# Reading a Binder Interface on a SpoU-Type Methyltransferase

The target is a SpoU-type tRNA/rRNA methyltransferase domain from the Bacteroidota/Chlorobiota group. Enzymes of this family methylate RNA.

Target sequence: MPPHPLVVVAHDIRSAHNVGSIFRTADCAGLAGVVLAGFTATPDHRGVAKTALGAEDAVPWRHVEDVHTAVADLRAEGYTIAALERMPEAVEPPSVPASAFPLALVLGNEVHGVPADVLAEADLVVGLPQYGVKASLNVSVAFGVAAYGLVARARAVLGSG

The site is built mostly from loops: D12, R14 and S15; G38 and F39; D44 and H45; E65; N109, E110, V111 and H112; and N138. Helices add A16, N18 and R46. It therefore offers positive charge at R14 and R46, negative charge at E65 and E110, and an exposed aromatic ring at F39.

The binder is an 89-residue minibinder.

Starting binder sequence: MTVKEKYAGYSREQIKAKLKELVANVAKYDEDSEEVNESFYFVFDFFHKLSEDDKQEILDYAEYVAEYLDDPNGNAEDLYYYIKAKKAQ

This is the structural model for those sequences.
Amino acid sequence: MPPHPLVVVAHDIRSAHNVGSIFRTADCAGLAGVVLAGFTATPDHRGVAKTALGAEDAVPWRHVEDVHTAVADLRAEGYTIAALERMPEAVEPPSVPASAFPLALVLGNEVHGVPADVLAEADLVVGLPQYGVKASLNVSVAFGVAAYGLVARARAVLGSG
Amino acid sequence: MTVKEKYAGYSREQIKAKLKELVANVAKYDEDSEEVNESFYFVFDFFHKLSEDDKQEILDYAEYVAEYLDDPNGNAEDLYYYIKAKKAQ
Repeated sequence: MPPHPLVVVAHDIRSAHNVGSIFRTADCAGLAGVVLAGFTATPDHRGVAKTALGAEDAVPWRHVEDVHTAVADLRAEGYTIAALERMPEAVEPPSVPASAFPLALVLGNEVHGVPADVLAEADLVVGLPQYGVKASLNVSVAFGVAAYGLVARARAVLGSG
Repeated sequence: MTVKEKYAGYSREQIKAKLKELVANVAKYDEDSEEVNESFYFVFDFFHKLSEDDKQEILDYAEYVAEYLDDPNGNAEDLYYYIKAKKAQ
């Protein structure tokens, strides 16, 4: 089956466990690839492999030291760059326009989020509404919700093909 | 202030000493703490400045901490693998 027109850029994800979860979601949601940027662990880390449960073999992935290089490369490949963040201007997945696909979704550090200079390079911000009052979602959980929402959106506006 | 800016004036000797401190202490913090993240940013920005002998010494120490000390949140194991990856570059 051809992958959906979505890749994830996992930038400075500190926890190997979160990286493994990101791989599992990327595989299950049928993403086209995973870009591991900055200090994000690769599958050489046993904790990533243990958590990803083989997804790292099913989804193409690469590591890019500099996230700005990763963004530039994806843009040259025709991807719209989106950041997953909580911001007033954020677009929820069901409202992402057809013209934003193929889409590269940038995830940020568990504590600091997506850096301001990366946000400045993004074409849009994708966000999930928060209806509760406690801490925001873990990055791998937020990615799970966003990825499936974006896949559903892409299928609706581009056709399943 | 970024970690790169905060420590911009450090000598190679100061970088090595700071890395030993970060490696020794990383396991005792919460996994999503600023202290753990500072450790990863410091490796990202400064590890490459060490001599090859000092890089190996830090890697060996990181492995020791990850393997032989309590690491309830996996912080030390994660840092060890990152240092290992940086040294291989």

Its helix 3 carries E34, V36, N37, F40, Y41 and F44 across R14, F39 and the loop from N109 to H112. Its helix 5 brings E77, D78 and Y81 to R14, H45 and R46, Y82 to F39, and K86 to E65. The loop residues E31 and D32 sit near R14 and E110.

Nothing here was measured: the structures are models, and every verdict on binding rests on a computed score of the predicted interface. Each design is compared with the parent sequence, meaning the best one so far.

## 1. Y68N and N73G

Is binding impaired by Y68N together with N73G? Not at all; it's predicted to be enhanced, and both mutations are carried forward. Y68 sits in the binder's helix 4 and N73 in a loop, and neither touches the target before or after the change. The one contact that shifts is elsewhere: the binder's Y41 loses its hydrogen bond to H112. The contacts therefore don't explain the gain, and the pair can't be separated.

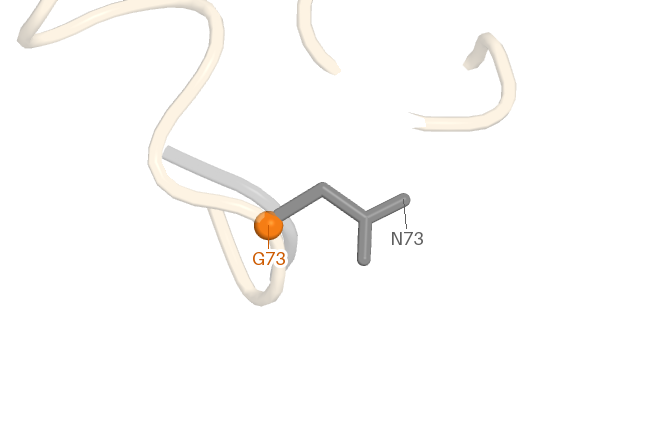
Close-up of N73G, with the old side chain in gray and the new one in orange; no target residue is near enough to be drawn. Here and below, any dashes link polar atoms that lie close in one sampled model; the discussion ignores those that don't recur across predictions.

## 2. D32W and K86A

What's the effect of D32W plus K86A on predicted binding? Negative, and strongly so; the parent sequence stays. In the loop, D32 lies close to the like-charged E110, and W32 instead packs against R14, S15 and E110. At the far end of helix 5, K86 gives up its salt bridge with E65, since alanine has no charge to offer. D78 also loses its salt bridge with R14. The new tryptophan contacts evidently don't make up for these losses, though the design can't say which mutation costs more.

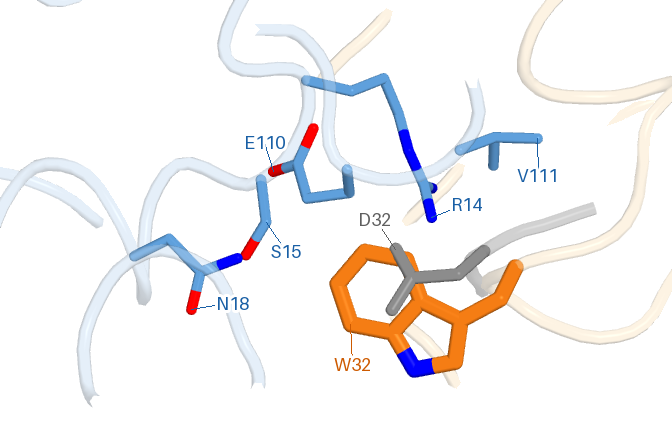
Close-up of D32W, with target residues R14, S15, N18, E110 and V111.

## 3. N37Q and Y81T

Is the variant with N37Q and Y81T predicted to be a stronger or weaker binder than the parent sequence? Weaker, by a wide margin, so neither mutation is kept. On helix 3, Q37 keeps the hydrogen bond to N109 and the packing on R14, and adds V111. On helix 5, Y81 packs on H45 and R46, while T81 reaches only H45. Threonine's smaller side chain probably covers less of the target. E31 and D78 each lose a hydrogen bond too, so the blame remains shared.

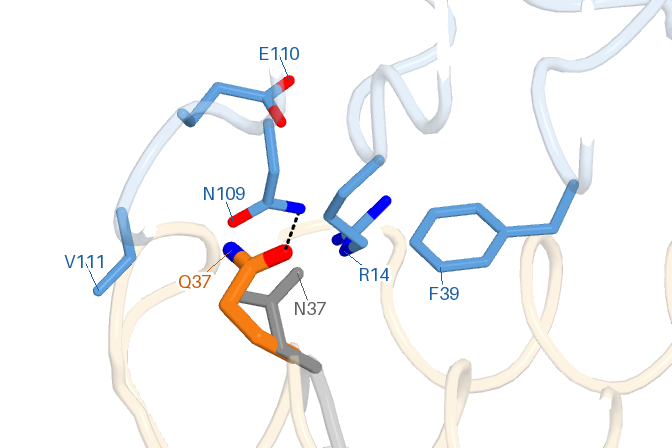
Close-up of N37Q, with target residues R14, F39, N109, E110 and V111.

## 4. D78T

Could D78T boost the avidity of the binder for the target? No, it likely reduces binding, and the predicted drop is large. In the parent sequence, D78 on helix 5 forms a salt bridge with R14 and hydrogen bonds to H45 and the backbone of A16. With threonine, the model no longer places the binder reliably, so new contacts can't be read. A likely reason for the loss is that threonine carries no negative charge to pair with R14. D78 stays.

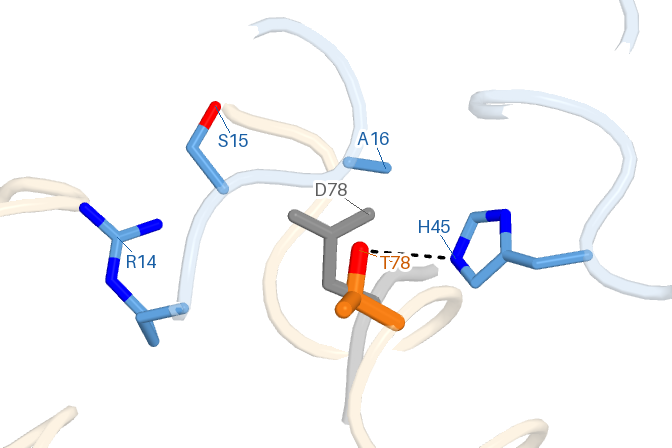
Close-up of D78T, with target residues R14, S15, A16 and H45.

## 5. F40I and K86A

Is predicted binding lower or higher after F40I and K86A? Lower, and by a lot; the parent sequence is unchanged. F40 on helix 3 packs on both R14 and F39, whereas I40 keeps only R14. Losing the aromatic ring may matter beside F39. K86A again removes the salt bridge with E65. F44 moves onto F39 but lets go of G38 and E65. As the two mutations came together, neither can be singled out.

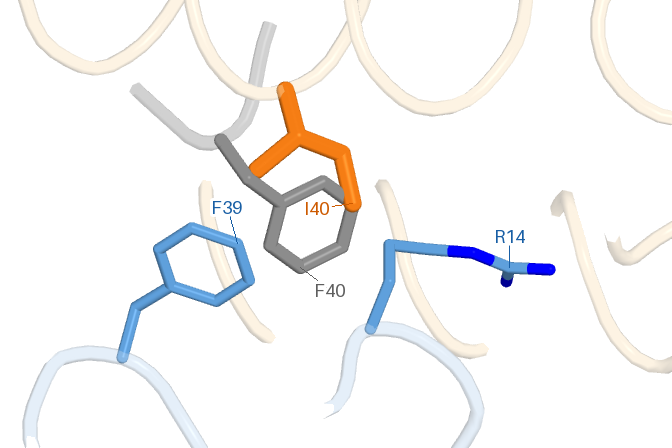
Close-up of F40I, with target residues R14 and F39.

## 6. Y82L

Would Y82L tighten or loosen the grip on the target? Tighten it, according to the prediction, and L82 joins the parent sequence. This helix 5 residue packs on F39 both as tyrosine and as leucine, so a greasy, non-aromatic side chain appears to suit the spot. Around it, D32 gains a salt bridge with R14, N37 packs on V111, and F44 now also reaches F39.

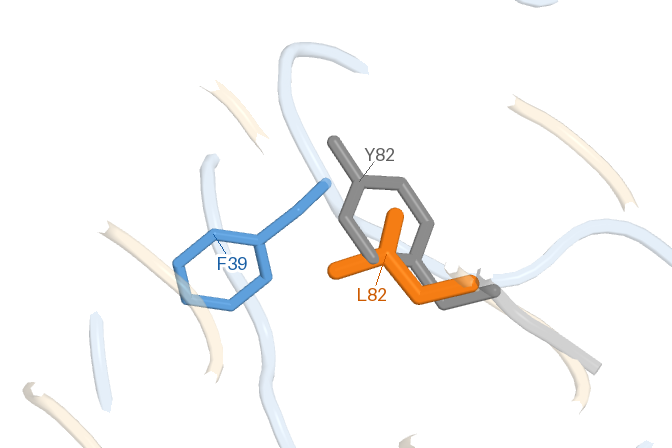
Close-up of Y82L, with target residue F39.

## 7. D32Y

Is binding impaired by D32Y? Not at all; it's predicted to improve, and Y32 is carried forward. The loop aspartate gives up its salt bridge with R14. In return, the tyrosine hydrogen-bonds to N18 and packs on E110. A plausible reason is that tyrosine can make both contacts without placing a negative charge near E110.

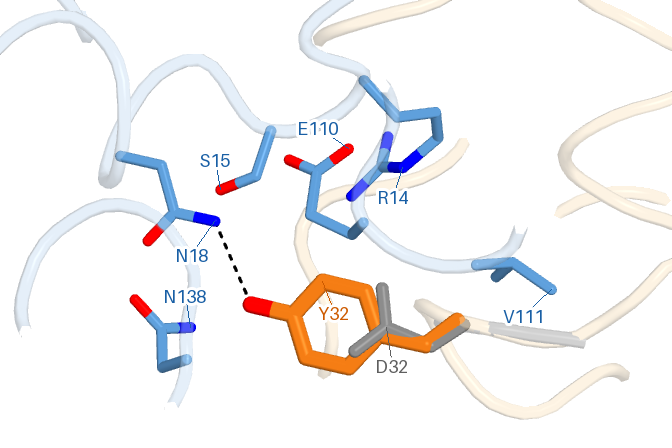
Close-up of D32Y, with target residues R14, S15, N18, E110, V111 and N138.

## 8. F44Y and D78E

What's the effect of F44Y with D78E on predicted binding? Negative, and heavily; both are dropped. On helix 3, Y44 keeps the packing of F44 on G38, F39 and E65 and adds hydrogen bonds to E65. On helix 5, E78 keeps the salt bridge with R14 and the bond to the backbone of A16, but loses the hydrogen bond to H45. Glutamate is longer than aspartate, which may disturb a close fit. Nearby, E77 no longer packs on H45, nor Y81 on R46. The two mutations remain entangled.

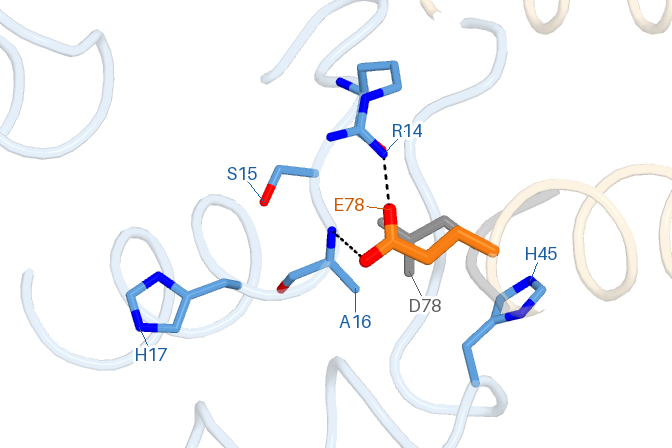
Close-up of D78E, with target residues R14, S15, A16, H17 and H45.

## 9. E31Q and E77Y

Is the variant with E31Q and E77Y predicted to be a stronger or weaker binder than the parent sequence? Weaker, so neither mutation is adopted. In the loop, Q31 still makes the backbone hydrogen bond to R14 that E31 made. On helix 5, E77 pairs its charge with R46, while Y77 only packs on H45 and R46. Losing that charge pairing may contribute. Y81 also shifts from R46 toward A41 and T42, and D78 loses its bond to the backbone of A16.

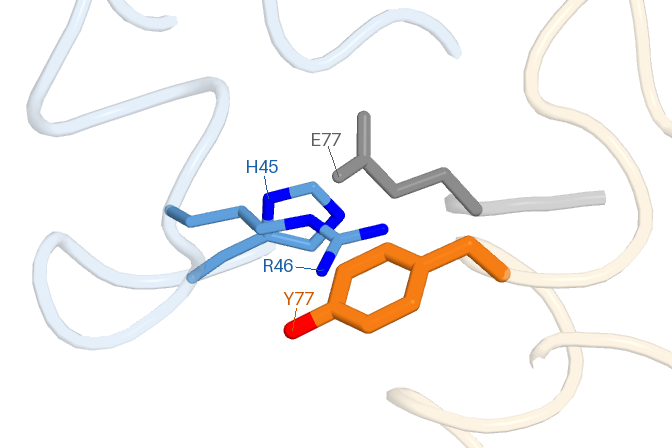
Close-up of E77Y, with target residues H45 and R46.

## 10. Y41D

Could Y41D boost the avidity of the binder for the target? No, it likely reduces binding, by a large predicted margin, and Y41 is retained. From helix 3, Y41 packs on F39. D41 turns to H112 instead, with a hydrogen bond and some packing, but a small charged side chain is a poor substitute for an aromatic ring against F39. E34 loses its own hydrogen bond to H112, and V36 comes off R14.

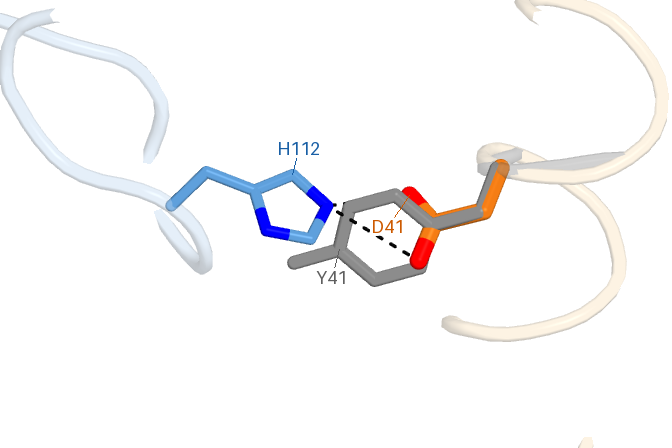
Close-up of Y41D, with the old binder laid onto the new pose and target residue H112.

## 11. Y32D and N68Y

Is predicted binding lower or higher after Y32D and N68Y, which restore two starting residues? Lower, so Y32 and N68 remain. D32 regains the salt bridge with R14 but loses the hydrogen bond to N18, and its negative charge again sits near E110. That repulsion may offset the gain at R14. Position 68, on helix 4, touches nothing on the target either way, though its share can't be ruled out.

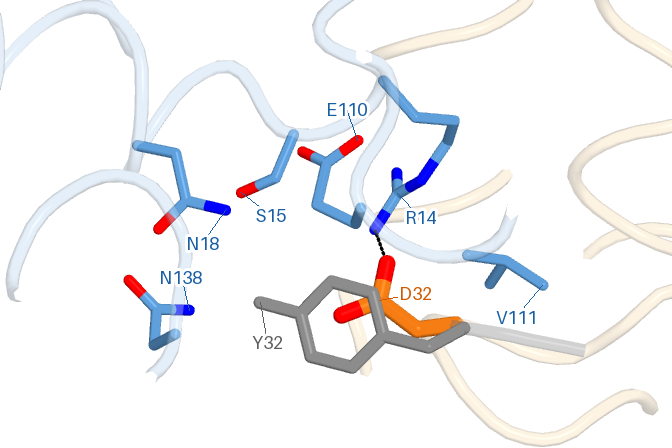
Close-up of Y32D, with target residues R14, S15, N18, E110, V111 and N138.

## 12. E34M and Y81R

Would E34M and Y81R tighten or loosen the grip on the target? Loosen it, and the predicted loss is large; the parent sequence holds. On helix 3, M34 packs on V111 and H112 but can't keep E34's hydrogen bond to H112. On helix 5, R81 still packs on H45, yet it puts a positive charge beside R46, where repulsion is likely. The design doesn't divide the loss between them.

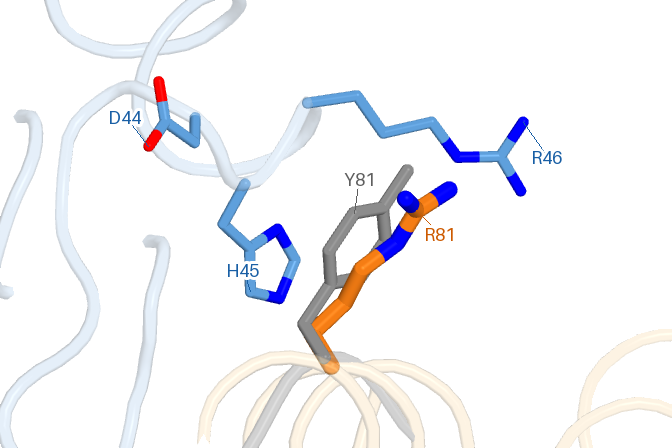
Close-up of Y81R, with target residues D44, H45 and R46.

## 13. Y81T

Is binding impaired by Y81T alone? Yes, it's predicted to be impaired, and Y81 stays. T81 keeps its packing on H45 but no longer reaches R46, and its neighbor E77 stops packing on H45. The smaller side chain probably leaves this edge of the site less covered.

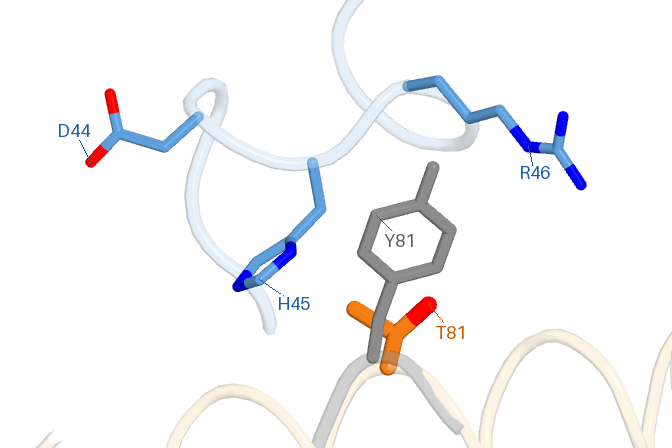
Close-up of Y81T, with target residues D44, H45 and R46.

## 14. V36G

What's the effect of V36G on predicted binding? Negative, so V36 is kept. This helix 3 valine packs on R14. Glycine has no side chain to do so, and almost all of that contact goes. Y32 loses its hydrogen bond to N18 and D78 its salt bridge with R14, while Y41 gains packing on N109.

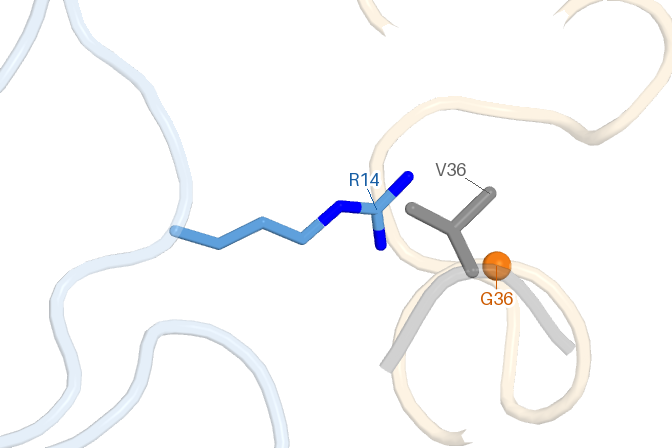
Close-up of V36G, with target residue R14.

## 15. N75Y and Q89I

Is the variant with N75Y and Q89I predicted to be a stronger or weaker binder than the parent sequence? Weaker, by a wide margin; both mutations are rejected. On helix 5, N75 has only a marginal contact with R14, and Y75 packs on it properly. At the tail, Q89 hydrogen-bonds to E65, which isoleucine's nonpolar side chain cannot do. That loss may count, but the pair isn't separated.

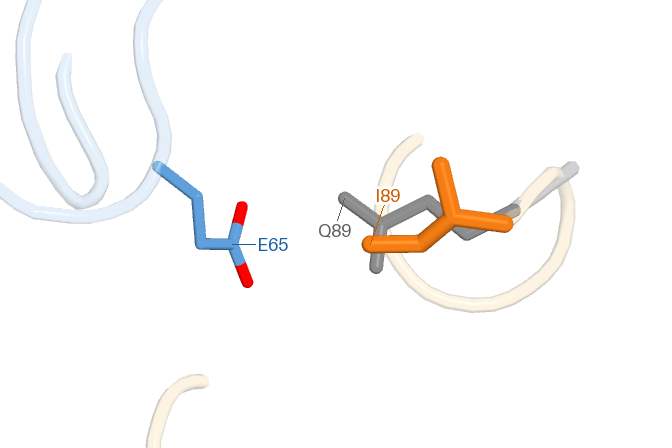
Close-up of Q89I, with target residue E65.

## 16. F40Y

Could F40Y boost the avidity of the binder for the target? No, it likely reduces binding, and the predicted drop is large. Y40 keeps the packing of F40 on R14 and F39 and even adds a hydrogen bond to R14. The contacts don't explain the loss. F40 stays.

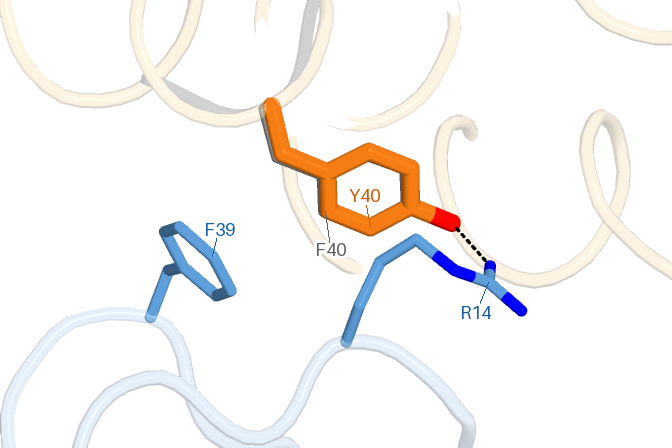
Close-up of F40Y, with target residues R14 and F39.

## The best design and what this target wants

The overall best is the design from the seventh round, which carries Y68N, N73G, Y82L and D32Y. It is predicted to bind far better than the starting binder.

Final binder sequence: MTVKEKYAGYSREQIKAKLKELVANVAKYDEYSEEVNESFYFVFDFFHKLSEDDKQEILDYAEYVAENLDDPGGNAEDLYYLIKAKKAQ

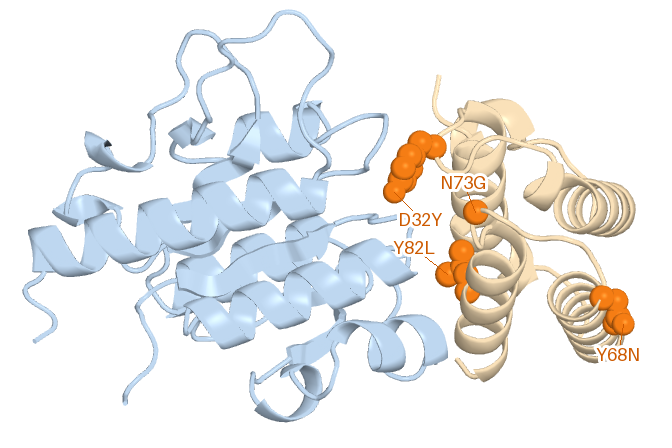
The whole final complex, with the target in pale blue, the binder in pale orange, and the side chains that differ from the start as orange spheres.

The predictions favor a binder that meets R14 with a negative charge at position 78. Aspartate is the choice there: threonine alone costs a great deal, and glutamate also fares badly, though only alongside F44Y.

Around F39, they favor phenylalanine at 40, an aromatic ring rather than aspartate at 41, and leucine over tyrosine at 82. Even the modest step from F40 to tyrosine is predicted to be costly. F44 also belongs to this patch, but its one replacement came with D78E, so its own weight is unknown. V36 adds useful bulk against R14, and glycine there is best avoided.

At H45 and R46, a broad tyrosine at 81 is preferred to threonine. Arginine there is suspect because it crowds R46 with like charge, and E77 looks worth keeping for its salt bridge, but both were tested only in pairs.

Near N18 and E110, tyrosine at 32 is favored over aspartate. Tryptophan did poorly there, though in company with K86A. E34, K86 and Q89 supply polar or charged partners for H112 and E65. Keeping them is sensible, but their separate contributions are unresolved.

The broader lesson is to match charge at R14, R46 and E65, keep F39 covered with greasy side chains, and not assume that an added contact means better predicted binding.